User: The target is a TfoX N-terminal domain-containing protein from Bacteroidota: MSYNQRLADRVRELLEDRDDVTEKAMFSGICFMVDEKMCICVTSTGLLCRVGASKAEEKLENTNCRQMINNGRTMKDFVYVDDTDVEKQQELRYWLSLCLEFNPLAKSSKKKK

The starting binder is a nanobody: QLQLQESGPGLVKPSETLSLTCTVSGGSVRIKIYFWGWIRQPPGKGLEWIGHIDSSGSTDYNPSLENRVTISVDTSKNQFSLKLSSVTAADTAVYYCARLILTFDGIPEVRVRGQGTLVTVSS

The two are predicted to dock like this:
């Protein structure tokens, strides 16, 4: 298993009334694509949240989350959140709401033509 | 772009029921992560949260108003509504509908607000 399946089910439930969500295996987990753009991913230990640089900077200062570093580069739009920090459904709702607020501004993945 | 627009009578008689509807465009009331709520501002006073509802119909109301408030959602019309019964002059205010999220602490945060509509309670 490469991701927390229970957490993925919880995310899936919160998105089930949308018709623009697909799932892709990426980032050593499963990623929920919204409007064909990466929105939130579930890893084996928690969430990778795409919240945008401004919100990411804010949350790194005032909440329990961590910066994403990929190949020595800071991925400014993203933060990691441990599964123990989203045990309550309202905590997960909140992080997902931040991801969904950024999603319209996000750039499409490289797979888009 | 998400827009919220209040509608309803601007004048309500004492003891009657104040009834307002919020029409949502550019988004959907079915989205499970959001809460849909009502806030009011009496003349010369600050904003007061009235209550909110989520897509499942679960509500939370200001304790000072809860025995007089009903908030409901109509997903087929993409609307949500407020009914406030047994009104008095103290219920005169500008009423706003809003899309909310809740913080970790359960505190409602307004993300989008309508322009507001004045409701006057007068005999």

Where is the site?

Reply: It is mostly helical, covering target Glu13, Leu14, Glu16 and much of Gln90 to Glu101, plus loop residues Asp17 and Thr63. Numbering is sequential along each chain and follows no antibody scheme. Every structure and outcome here comes from computation, not from an assay.

User: If we make p.Lys32Tyr in the binder's CDR1, do we lose affinity?

Reply: Yes, predicted affinity falls, so the start remains the running best. Neither design is placed reliably on the target, so contacts cannot explain the drop.

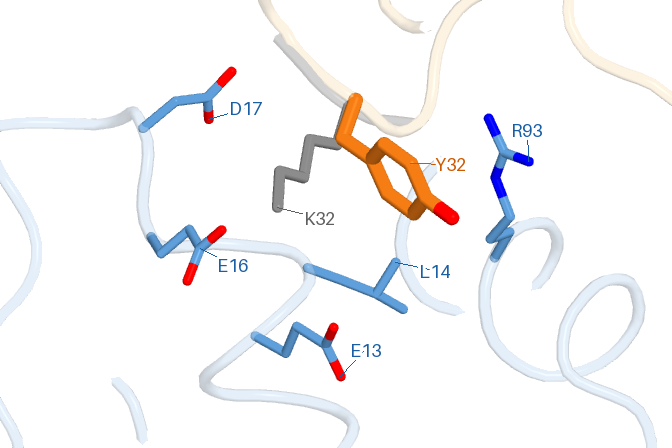
Binder edit p.Lys32Tyr, old side chain gray and new orange, with target Glu13, Leu14, Glu16, Asp17 and Arg93 in blue. Throughout, dashed lines are the polar contacts of just the one model drawn; the text follows the consensus of the predictions, so the two can differ.

User: What is the net effect on binding of p.Tyr34Lys, also in CDR1?

Reply: A predicted net loss, so Tyr34 stays. A flexible cation replaces an aromatic ring, but again neither pose is trustworthy enough to interpret.

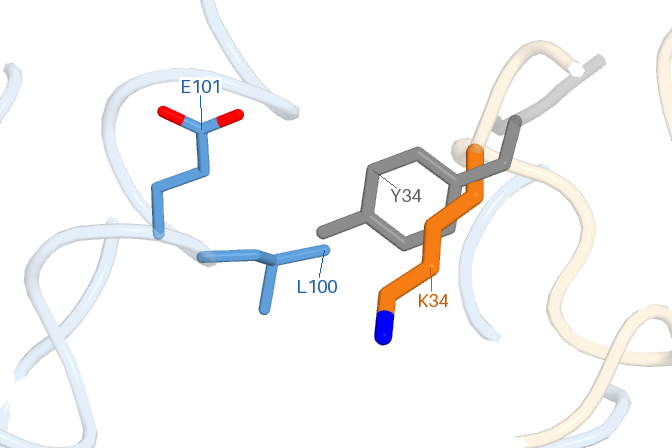
Edit p.Tyr34Lys with target Leu100 and Glu101.

User: Would p.Lys32Phe be a gain or a loss for binding?

Reply: A computed loss, and Lys32 stays. Both aromatic replacements rank below lysine, though the binder's placement remains uncertain.

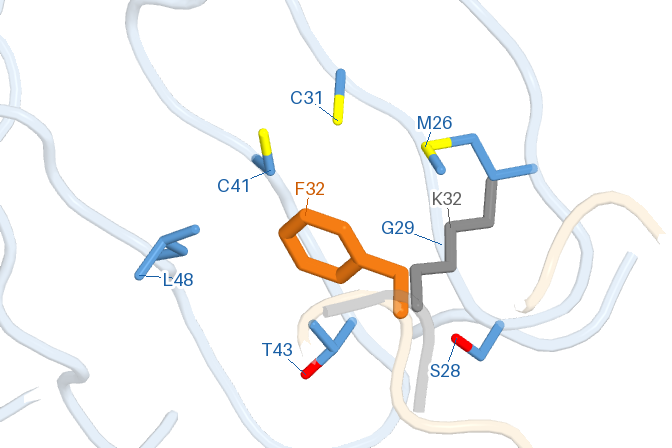
Edit p.Lys32Phe, the old binder laid onto the new pose, with target Met26, Cys31, Cys41 and Leu48.

User: Say we engineer p.Ile33Val into CDR1. Gain, loss, or no real change?

Reply: A predicted gain, making this the running best. The binder now has a well-defined pose, with Val33 against target Leu96, Ser97 and Leu100. Valine keeps isoleucine's branching with one carbon fewer, which may fit this largely hydrophobic patch more easily.

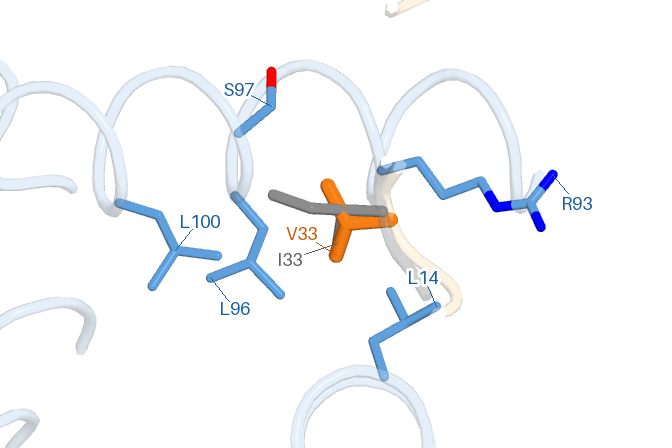
Edit p.Ile33Val with target Leu14, Arg93, Leu96, Ser97 and Leu100.

User: What is your verdict on p.Asp105Lys in CDR3: a help, a hindrance, or neither?

Reply: Neither, really, as modelled, so it is not carried forward. Asp105 has no consistent partner, and lysine only grazes target Gln90. Binder Ile31 and Lys32 pick up contacts with target Arg18 and Glu16 respectively, without evident benefit.

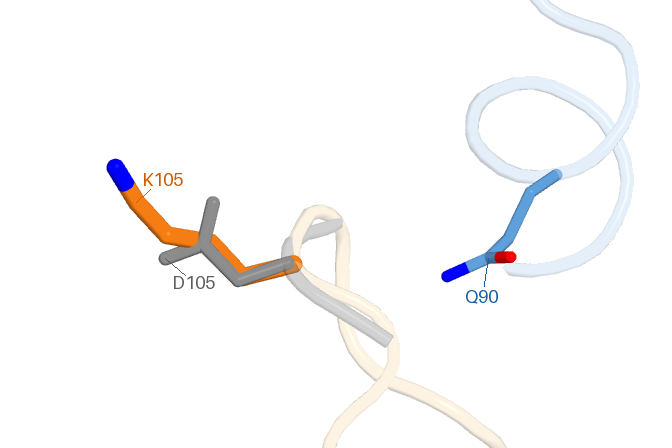
Edit p.Asp105Lys with target Gln90.

User: If we make p.Arg111Gln in CDR3, do we lose affinity?

Reply: Yes, predicted affinity falls sharply, and Arg111 stays. Arginine only brushes target Leu98 and Glu101, yet with glutamine the pose becomes unreliable. Such light contacts hardly explain the size of the loss, though attraction to the negative Glu101 may matter.

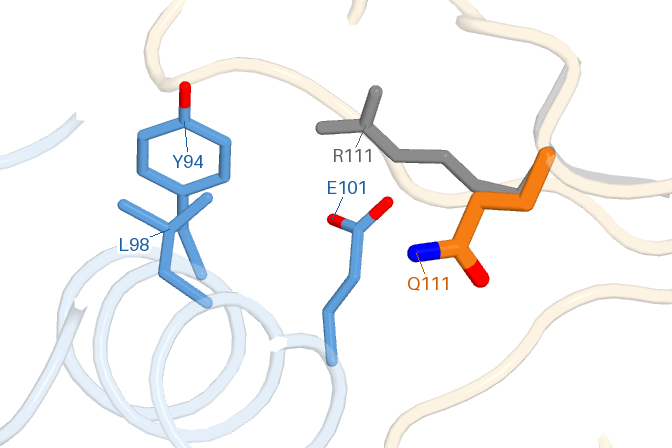
Edit p.Arg111Gln with target Tyr94, Leu98 and Glu101.

User: What is the net effect when the running best takes p.Ile101Glu in CDR3?

Reply: A large net loss in predicted binding, so the edit is dropped. Binder Ile101 rests against target Tyr94 and Ser97, whereas the glutamate design has no dependable placement. Burying a charge there, near the target's own Glu101, is probably costly.

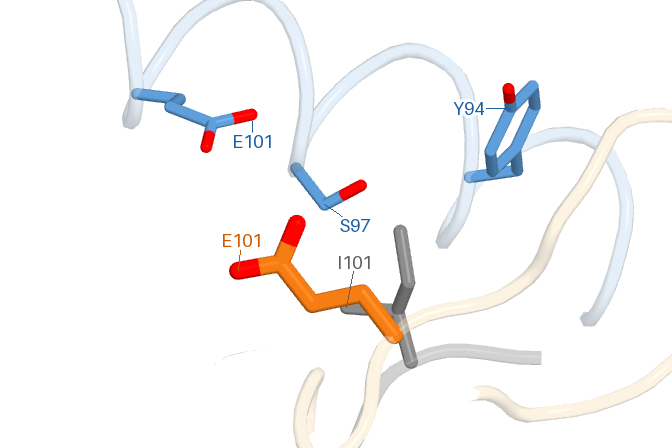
Edit p.Ile101Glu, the variant laid onto the earlier pose, with target Tyr94, Ser97 and Glu101.

User: Would p.Asp54Asn in CDR2 be a gain or a loss?

Reply: A predicted loss, so Asp54 stays. Aspartate forms a salt bridge with target Arg93, while asparagine holds no lasting contact. The two are nearly the same size, which points to the charge as the useful feature.

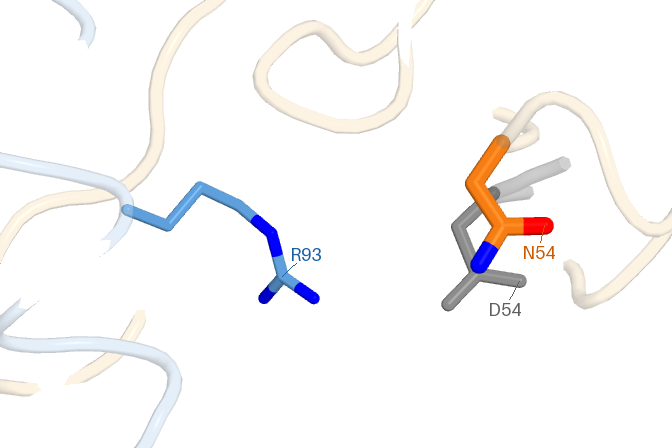
Edit p.Asp54Asn with target Arg93.

User: Say we put p.Ile101Val into the binder. Gain, loss, or no real change?

Reply: A modelled gain, and the new running best. Valine keeps the contact with target Tyr94 but gives up Ser97. Meanwhile, binder Lys32 loses a salt bridge to target Glu13 and settles against Glu16. A smaller side chain that is still nonpolar may let the binder seat better.

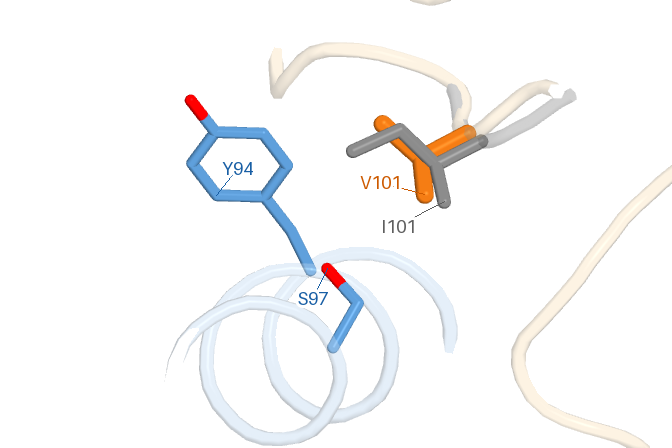
Edit p.Ile101Val with target Tyr94 and Ser97.

User: Is p.Lys32Asn a help, a hindrance, or neither?

Reply: A major hindrance to predicted binding, so Lys32 stays. Lysine lies along target Leu14 and Glu16, forming a salt bridge with the latter. Asparagine keeps Leu14 and a backbone hydrogen bond to target Arg93, and adds a bond to the backbone of target Glu13. It loses Glu16 entirely, which likely accounts for the cost.

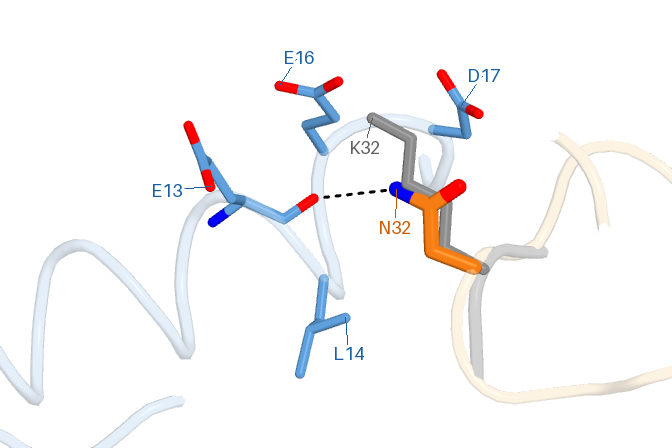
Edit p.Lys32Asn with target Glu13, Leu14, Glu16 and Asp17.

User: If we make p.Phe35Tyr in CDR1, do we lose affinity?

Reply: No, we are predicted to gain it, and the edit is carried forward. The ring still lies against target Arg93 and now also hydrogen-bonds to it, presumably through the added hydroxyl. Binder Tyr34 gains contact with target Ser97 too.

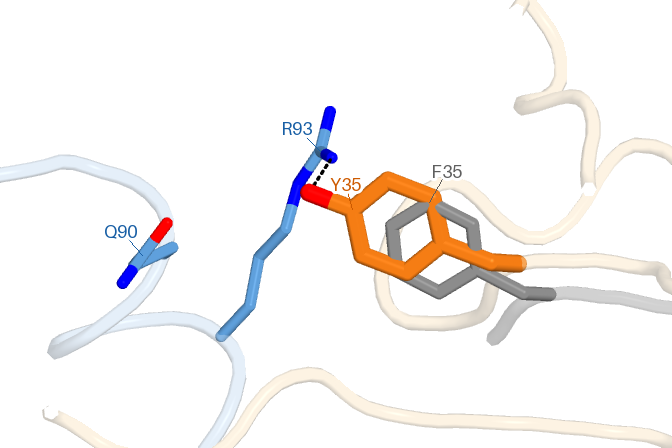
Edit p.Phe35Tyr with target Gln90 and Arg93.

User: What is the net effect of p.Lys32His on the running best?

Reply: A net loss in computed binding, so lysine remains. Histidine preserves the contacts with target Leu14, Glu16 and Arg93, but a hydrogen bond replaces the Glu16 salt bridge. Histidine is mostly uncharged, and tyrosine, phenylalanine and asparagine are neutral, suggesting that this position needs a positive charge.

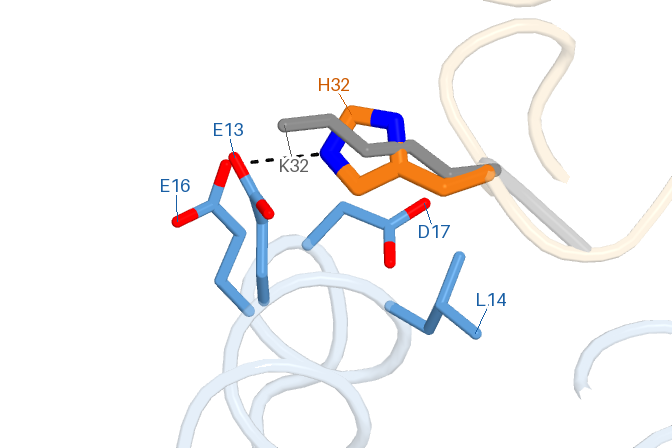
Edit p.Lys32His with target Glu13, Leu14, Glu16 and Asp17.

User: Would p.Ile31Ser in CDR1 be a gain or a loss?

Reply: A predicted gain, giving a new running best. Isoleucine presses against target Asp17, which serine only skims. Binder Val33 gains a backbone hydrogen bond to target Arg93, while binder Arg30 and Phe104 lose contact with target Asp17 and Thr63 respectively. A small polar residue may suit this acidic edge and let the loop settle.

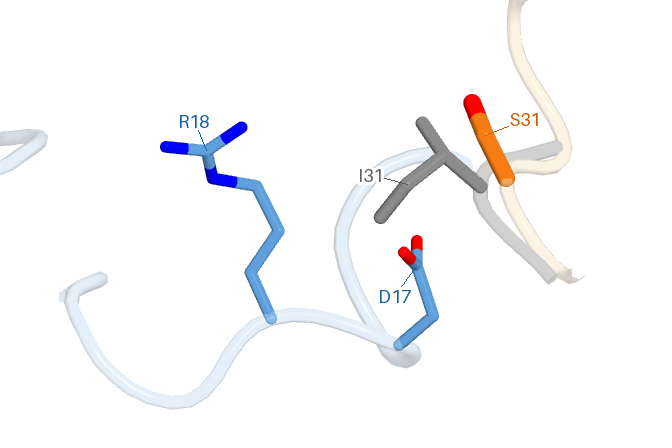
Edit p.Ile31Ser with target Asp17 and Arg18.

User: Say we engineer p.Thr103Asp into CDR3. Gain, loss, or no real change?

Reply: No real change is predicted, so Thr103 stays. Both residues hydrogen-bond to target Gln90 through their own backbone, which may be why the swap matters little. A new contact between binder Glu109 and target Tyr94 brings no clear advantage.

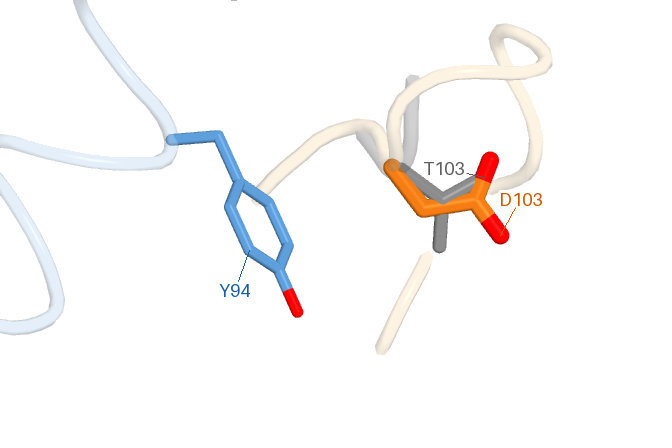
Edit p.Thr103Asp with target Tyr94.

User: Your verdict on p.Gly106Leu in CDR3: help, hindrance, or neither?

Reply: Neither, by the prediction, and Gly106 stays. Leucine leans on target Gln90, which glycine scarcely reaches, but extra hydrophobic bulk against this polar residue seems to offer little.

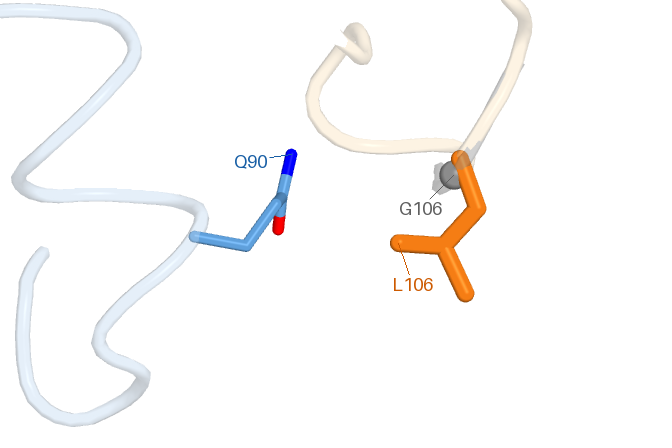
Edit p.Gly106Leu with target Gln90.

User: If we make p.Leu102Ile in CDR3, do we lose affinity?

Reply: No, predicted affinity is kept, and the running best is unchanged. Both isomers sit against target Gln90, so the branch point appears unimportant.

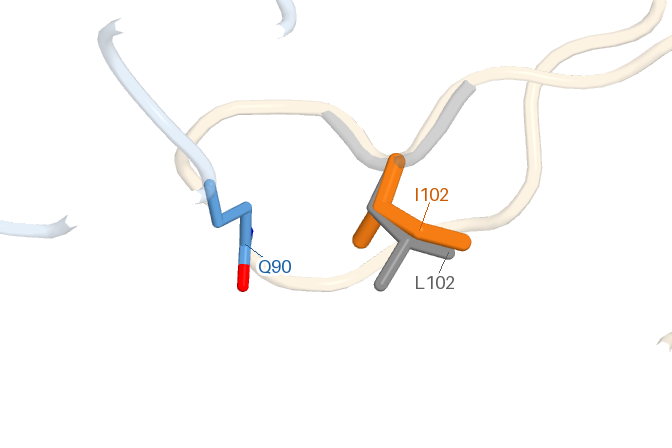
Edit p.Leu102Ile with target Gln90.

User: What is the net effect of p.Phe104Leu/p.Asp105Arg in CDR3?

Reply: A net gain in predicted binding, and both edits are kept. Leu104 covers target Glu91, Tyr94 and Trp95 as phenylalanine does, and Arg105, like aspartate, only grazes target Gln90. The salt bridge from binder Asp54 to target Arg93, absent from the preceding running best, returns. The local contacts do not explain the gain, and neither edit can be credited alone.

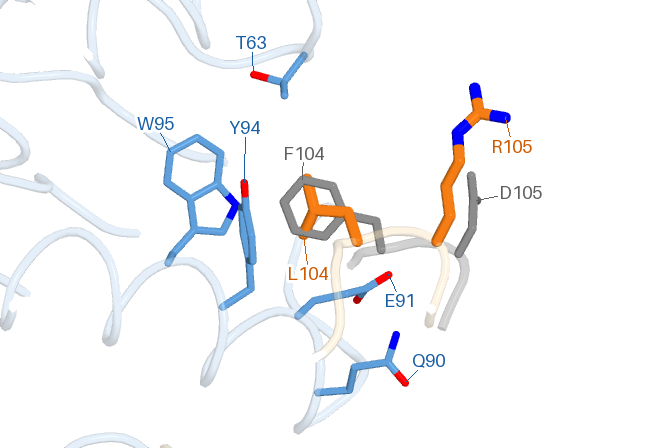
Edits p.Phe104Leu/p.Asp105Arg with target Thr63, Gln90, Glu91, Tyr94 and Trp95.

User: Which design is best overall?

Reply: The one carrying p.Ile31Ser/p.Ile33Val/p.Phe35Tyr/p.Ile101Val/p.Phe104Leu/p.Asp105Arg. It ranks far above the start, with a confidently predicted interface.

Its sequence is: QLQLQESGPGLVKPSETLSLTCTVSGGSVRSKVYYWGWIRQPPGKGLEWIGHIDSSGSTDYNPSLENRVTISVDTSKNQFSLKLSSVTAADTAVYYCARLVLTLRGIPEVRVRGQGTLVTVSS

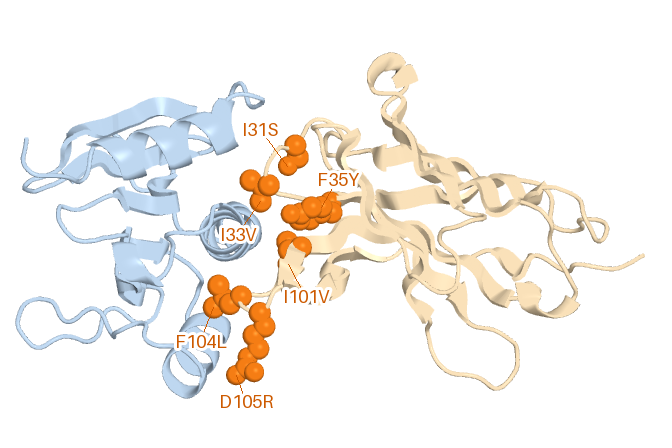
The whole complex, target pale blue and binder pale orange, with side chains that differ from the start as orange spheres.

User: What does this target want from a binder?

Reply: The predictions favor complementary charges around compact hydrophobic contacts. Binder Lys32 pairs with target Glu16, binder Asp54 with target Arg93, and binder Arg99 and Arg111 with target Glu101. Binder Tyr34 and Tyr35 add packing and hydrogen bonds to target Glu101 and Arg93 respectively.

They also favor modest nonpolar side chains: Val33 against target Leu96, Ser97 and Leu100, and Val101 against target Tyr94. Binder Leu104 covers target Tyr94 and Trp95, though it is seen only alongside Arg105. Small, polar Ser31 is preferred beside target Asp17, while single swaps at binder positions 102, 103, 105 and 106, around target Gln90, make little difference.

The predictions argue against neutralizing binder Lys32, Asp54 or Arg111, replacing Tyr34 with lysine, or putting an acid at binder position 101.